A tyrosine on a loop beside the pocket of this eukaryotic peptidylprolyl isomerase is the landmark of the binding site. The starting design, a 92-residue minibinder, surrounds it with side chains from its second and third helices and the loop that joins them. All structures and binding effects described here come from a computer model's assessment of the interface, and none has been measured.

The target sequence is: MVLEKKIQRAGDGRTYPQAGQTCVVHYIGTLTDGTEFDNSRKNIHTPFEFKLGNGEVIKGWDVGVAQMSVGERSTLTCSPDFGYGSFGYPGCIPPNATLMFDIELIAIREA

The starting binder is: DFDELYKKLSEKEKKEFTKEFAEVVKELKEKGEFDISSLEDKKRIIAKAAKRVAKKNGGAEYFKKVYNRLKKYMSEKQKKFADEILKELENQ

The tyrosine is the target's Y89, with F87 and P90 close by. Each candidate makes one substitution in the template, the best design so far, and replaces it only if the calculation favors the change.

The first candidate changes V to I at position 25, in helix 2, and is a far poorer predicted binder. Valine lies against the target's Y89 and G91, whereas isoleucine keeps only Y89. The extra carbon may fit badly where the helix approaches the target's backbone. Valine stays.

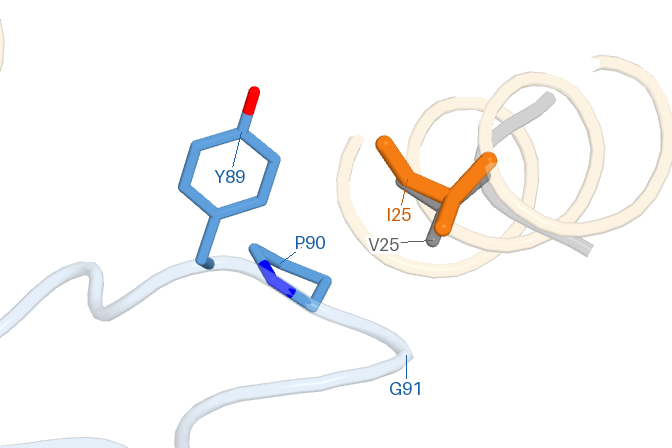
V to I at position 25, with the old side chain in gray, the new one in orange and target residues Y89, P90 and G91 in blue. Throughout, dashed lines are the polar contacts of just the one model drawn; the text counts only contacts that most of the models share.

Changing S to T at position 37, in the binder's loop, makes no clear difference to the score. Threonine keeps serine's contact with the target's F48 and also reaches Y27, but the added touch apparently counts for little. The template is unchanged.

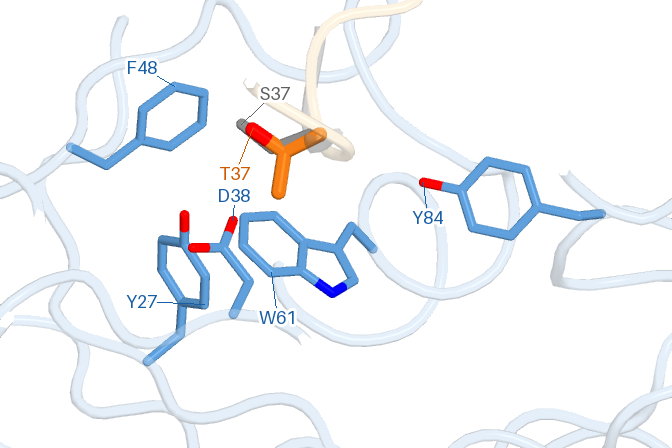
S to T at position 37, with target residues Y27, F48 and W61.

With T to R at position 18, in helix 2, the candidate scores about level with the template. Arginine still meets the target's P90, extends to P95 and hydrogen-bonds to the backbone of F87. The cost of ordering a long, flexible side chain may offset these gains, and threonine is retained.

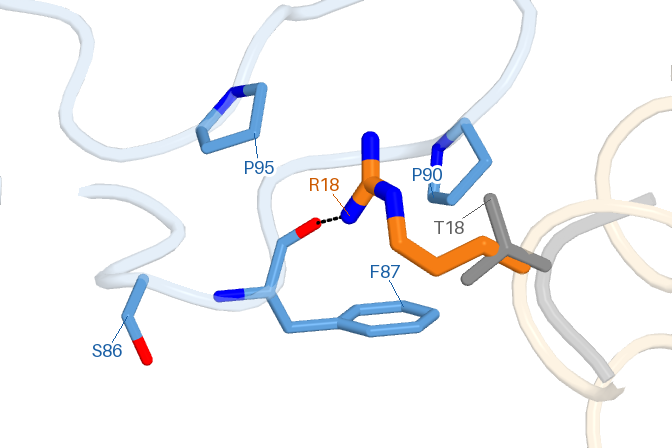
T to R at position 18, with target residues F87, P90 and P95.

The substitution of L to T at position 39, at the start of helix 3, is favored by the calculation. Leucine rests against the target's E56, V57 and I58 and shares a backbone hydrogen bond with E56, while threonine only grazes E56. Other contacts also lapse, including a hydrogen bond from the backbone of the binder's I36 to the target's Y84. The contacts do not explain the gain. This candidate becomes the template.

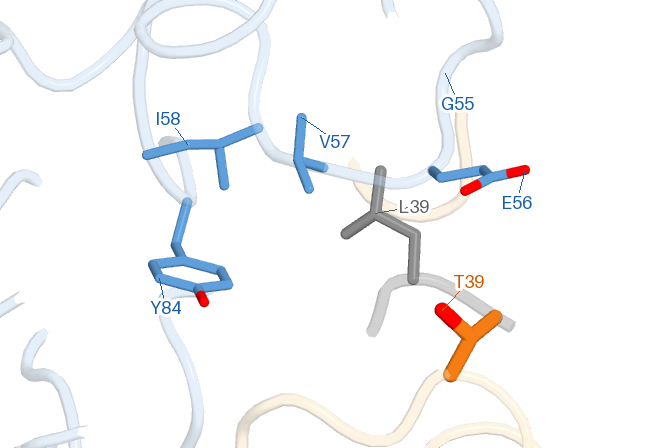
L to T at position 39, with target residues E56, V57 and I58.

A candidate with S to P at loop position 37 is superior by the score. Where serine touches the target's F48, proline sits among Y27, W61 and F101 and forms a backbone hydrogen bond with I58. Its compact, nonpolar ring plausibly suits the aromatic pocket of an enzyme that acts on proline.

The surrounding contacts rearrange too. The binder's K29 exchanges its hydrogen bond to the target's G91 for one to the backbone of F37 and a salt bridge with D38. The binder's G32 gains a backbone hydrogen bond with the target's I44. Proline is carried forward alongside T39.

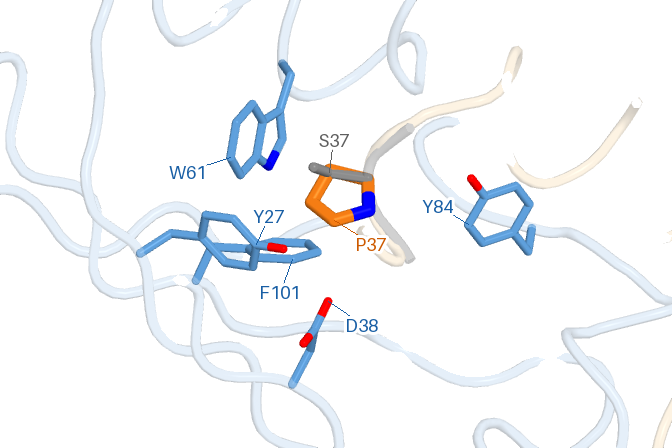
S to P at position 37, with the old binder laid onto the new pose and target residues Y27, W61 and F101.

Changing T to V at position 18, in helix 2, leaves the score much as it was. These similarly shaped side chains both touch the target's P90, which suggests that the threonine hydroxyl is dispensable. A hydrogen bond from the binder's K42 to the backbone of the target's G88 disappears at no evident cost. The template keeps threonine.

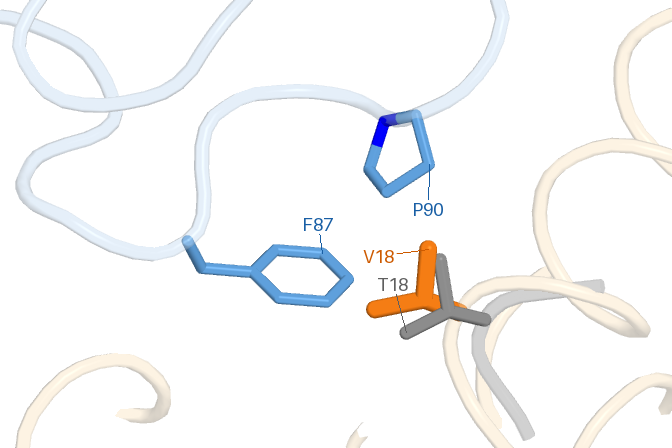
T to V at position 18, with target residues F87 and P90.

The substitution of F to W at position 17, also in helix 2, is strongly disfavored by the calculation. Phenylalanine rests against the target's F87, which tryptophan only brushes. The binder's F2 loses F87 as well, and its K42 loses the bond to the target's G88. The larger ring probably disrupts the aromatic cluster around F87, and phenylalanine remains.

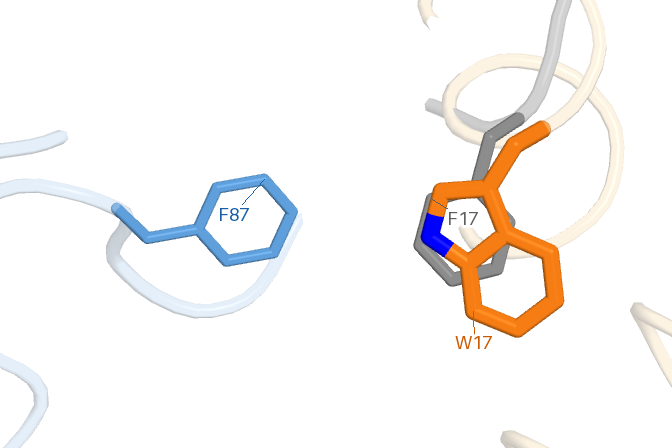
F to W at position 17, with target residue F87.

Changing D to S at loop position 35 gives a poorer predicted binder. In the template, aspartate hydrogen-bonds to the target's Y27 and N43 and lies against Y27 and F48. Serine retains only F48, and the links that the binder's K29 and G32 gained with P37 are lost. Aspartate stays, its polar network apparently outweighing any repulsion from the target's nearby D38.

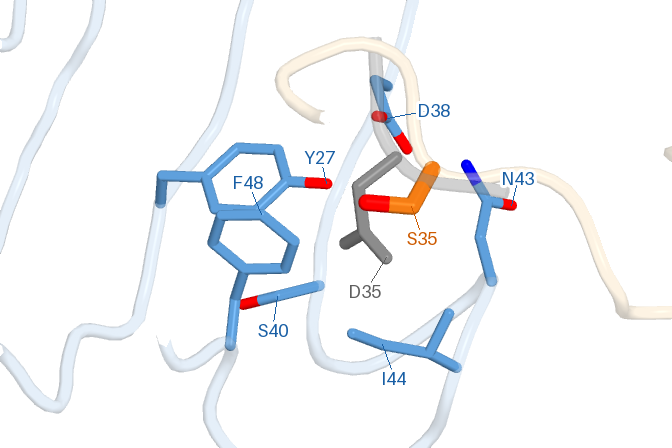
D to S at position 35, with target residues Y27, D38, N43 and F48.

The candidate with I to L at loop position 36 is inferior by the score. Both isomers contact the target's F37, D38, Y89, C92 and I93 and hydrogen-bond through their backbone to D38 and Y84, and leucine also leans on Y84. Elsewhere, the binder's T39 loses the target's I58, and the binder's K42 loses its bond to G88. The different branching may unsettle neighboring residues, and isoleucine is kept.

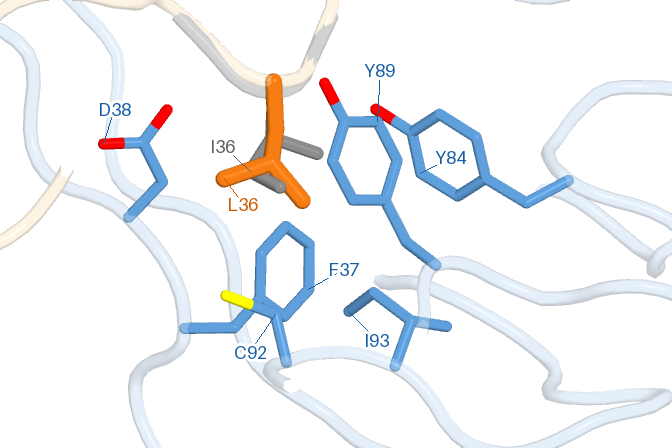
I to L at position 36, with target residues F37, D38, Y84, Y89, C92 and I93.

Changing T to L at position 39, in helix 3, restores the starting residue and is roughly neutral in the calculation. With P37 in place, threonine lies against the target's E56, V57 and I58 and hydrogen-bonds to the backbone of G55 and E56. Leucine gives up the side-chain hydrogen bonds but keeps the packing and a backbone bond with E56, and it reaches Y84. The earlier advantage of threonine thus seems to depend on its surroundings. It stays in the template.

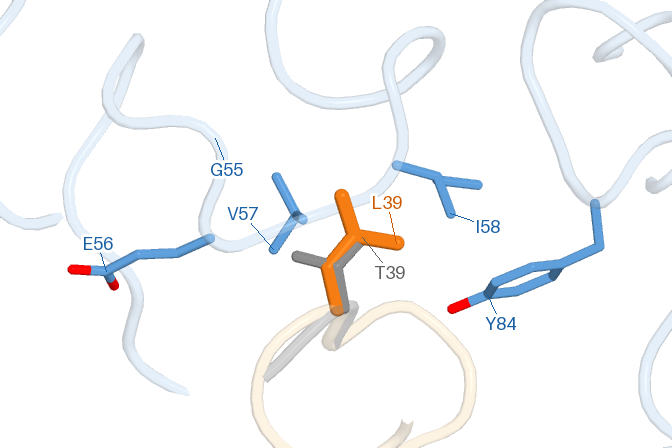
T to L at position 39, with target residues G55, E56, V57, I58 and Y84.

With D to S at position 41, in helix 3, the candidate is markedly inferior by the score. Aspartate only skims the target's Y89, and serine has no lasting contact with the target, so direct contacts cannot account for so large an effect. The binder's K29 and G32 lose their links to the target's F37, D38 and I44, hinting that aspartate helps hold the binder's loop in position. It is retained.

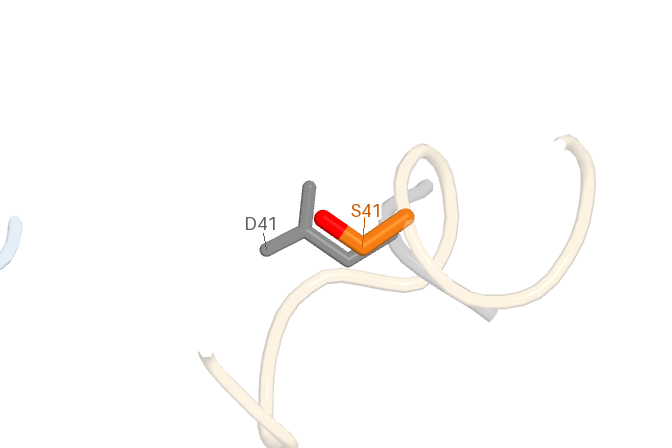
D to S at position 41, with no target residue near enough to be drawn.

The substitution of T to F at position 39 is disfavored by the calculation. Phenylalanine keeps the contact and backbone bond with the target's E56, but loses V57, I58 and the hydrogen bonds of the threonine hydroxyl. Among other changes, the binder's P37 loses its backbone bond with the target's I58. A site that accepts threonine or leucine may be too cramped for an aromatic ring. The template is unchanged.

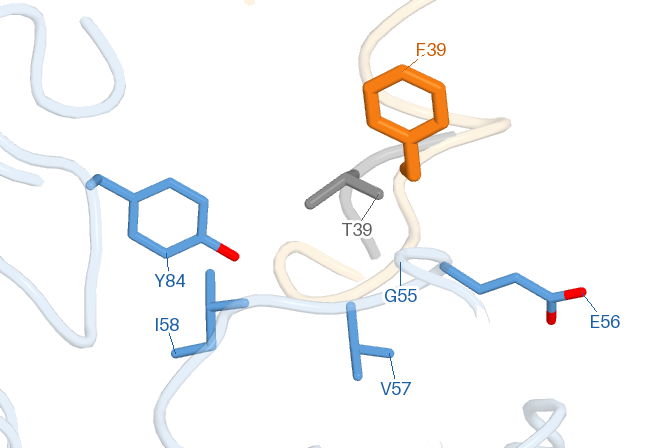
T to F at position 39, with target residues G55, E56, V57 and I58.

Changing S to K at loop position 38 yields a much poorer predicted binder. Both residues touch the target's F48, so the local contact explains little. However, the binder's K29 leaves the target's F37 and D38 for G91, and the binder's G32 parts from I44. A long, charged side chain may prevent the loop from seating as it does in the template. Serine stays.

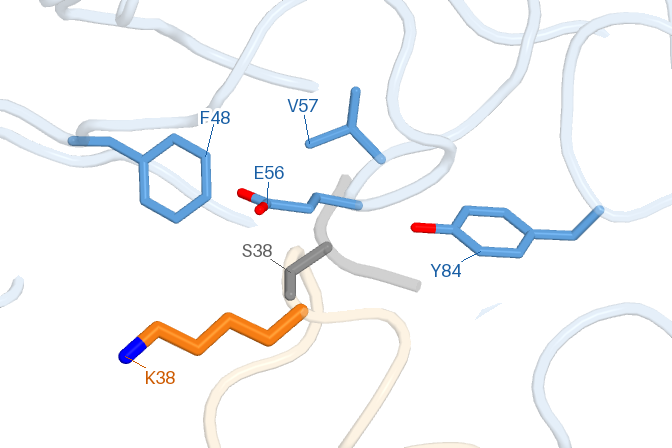
S to K at position 38, with target residues F48, E56, V57 and Y84.

The candidate with K to F at position 42, in helix 3, is a better predicted binder. Lysine lies against the target's Y84, F87 and Y89 and hydrogen-bonds to the backbone of G88. Phenylalanine forgoes that bond and meets the same aromatic residues, which probably suit a nonpolar ring better than a charged chain. The binder's D3 and I36 also gain contact with the target's S86 and Y84, respectively. F42 joins P37 and T39 in the template.

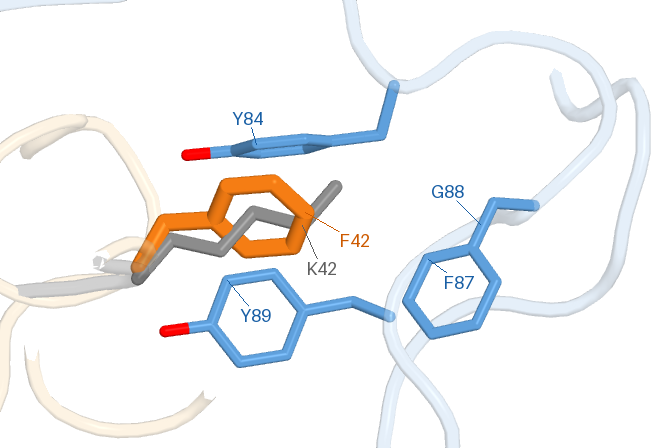
K to F at position 42, with target residues Y84, F87, G88 and Y89.

Changing F to P at position 42 is heavily disfavored by the calculation. In place of phenylalanine's contacts with the target's Y84, F87 and Y89, proline makes only a glancing one with Y89. The binder shifts on the target, and its K29 and D35 lose their hydrogen bonds to the target's F37 and Y27. Proline is probably too short to reach the aromatic patch and may distort the helix. Phenylalanine is kept.

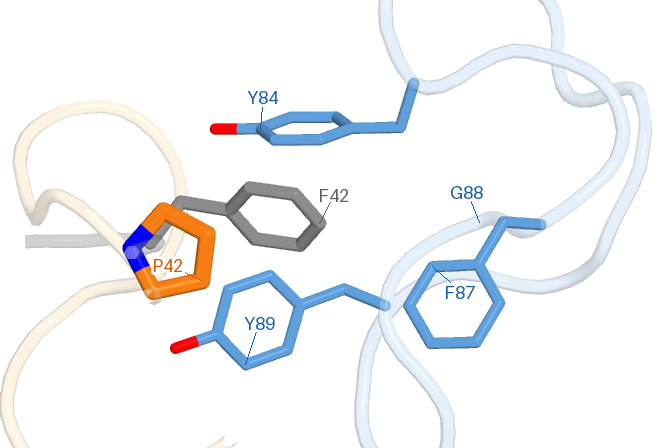
F to P at position 42, with target residues Y84, F87, G88 and Y89.

With A to S at position 22, in helix 2, the score is essentially unchanged. Both small side chains touch the target's P90, and the hydroxyl finds no partner there. The binder's I36 stops leaning on the target's Y84 without apparent penalty. Alanine remains.

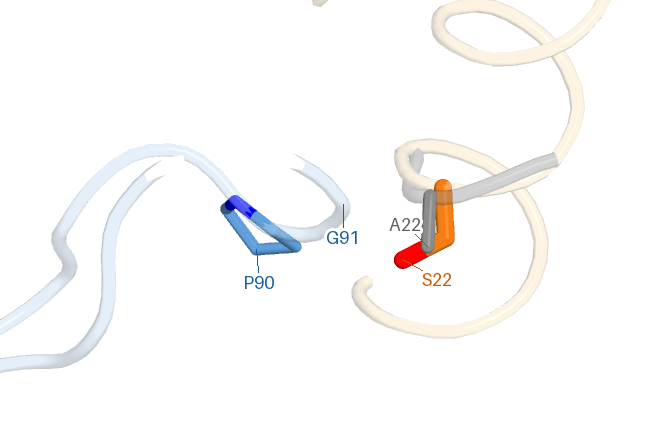
A to S at position 22, with target residues P90 and G91.

A candidate with I to W at loop position 36 is far inferior by the score. Tryptophan keeps most of isoleucine's neighbors and extends to the target's Y27, W61 and F101, but loses C92 and the backbone hydrogen bonds to D38 and Y84. The binder's K29 and D35 also lose their bonds to the target's F37 and Y27. The bulky ring probably competes with the binder's P37 for the pocket and displaces the loop. Isoleucine stays.

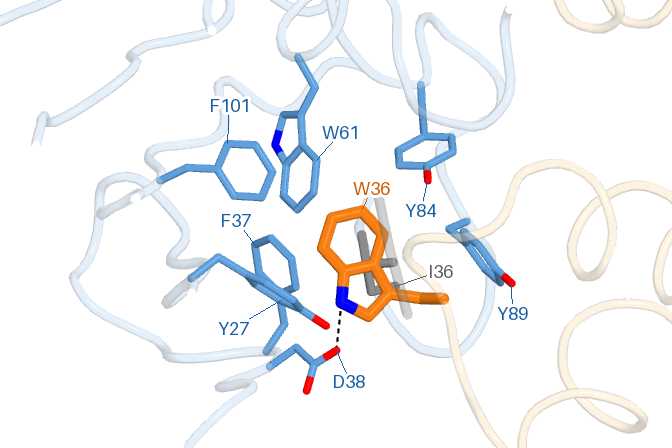
I to W at position 36, with target residues Y27, F37, D38, W61, Y84, Y89 and F101.

The best design combines S to P at position 37, L to T at position 39 and K to F at position 42. It is a far better predicted binder than the starting design, and its interface is modelled with confidence.

Its sequence is: DFDELYKKLSEKEKKEFTKEFAEVVKELKEKGEFDIPSTEDFKRIIAKAAKRVAKKNGGAEYFKKVYNRLKKYMSEKQKKFADEILKELENQ

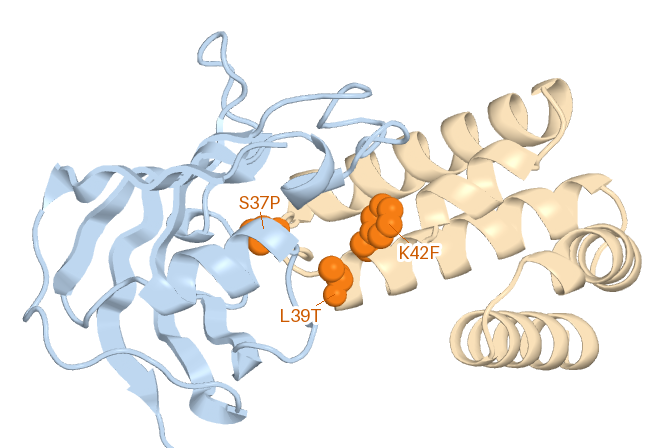
The whole final complex, with the target in pale blue, the binder in pale orange and the substituted side chains at positions 37, 39 and 42 as orange spheres.

For this target, the predictions favor a binder loop that places proline at position 37 in the pocket of Y27, W61 and F101. They favor isoleucine at 36 and a hydrogen-bonding aspartate at 35 before it, then a small residue at 38 and threonine or leucine at 39. Beside the pocket, they favor phenylalanine at 42 against the target's Y84, F87 and Y89, phenylalanine at 17 against F87, and valine at 25 against Y89 and G91. Aspartate at 41 is preferred despite its slight contact, while positions 18 and 22 tolerate the substitutions tried.

The calculations argue against extra bulk at 17, 25, 36 and 38, leucine at 36, phenylalanine at 39, proline at 42, and serine in place of aspartate at 35 or 41. They favor side chains that fit their sites and leave the loop's hydrogen bonds intact over those that simply touch more of the target.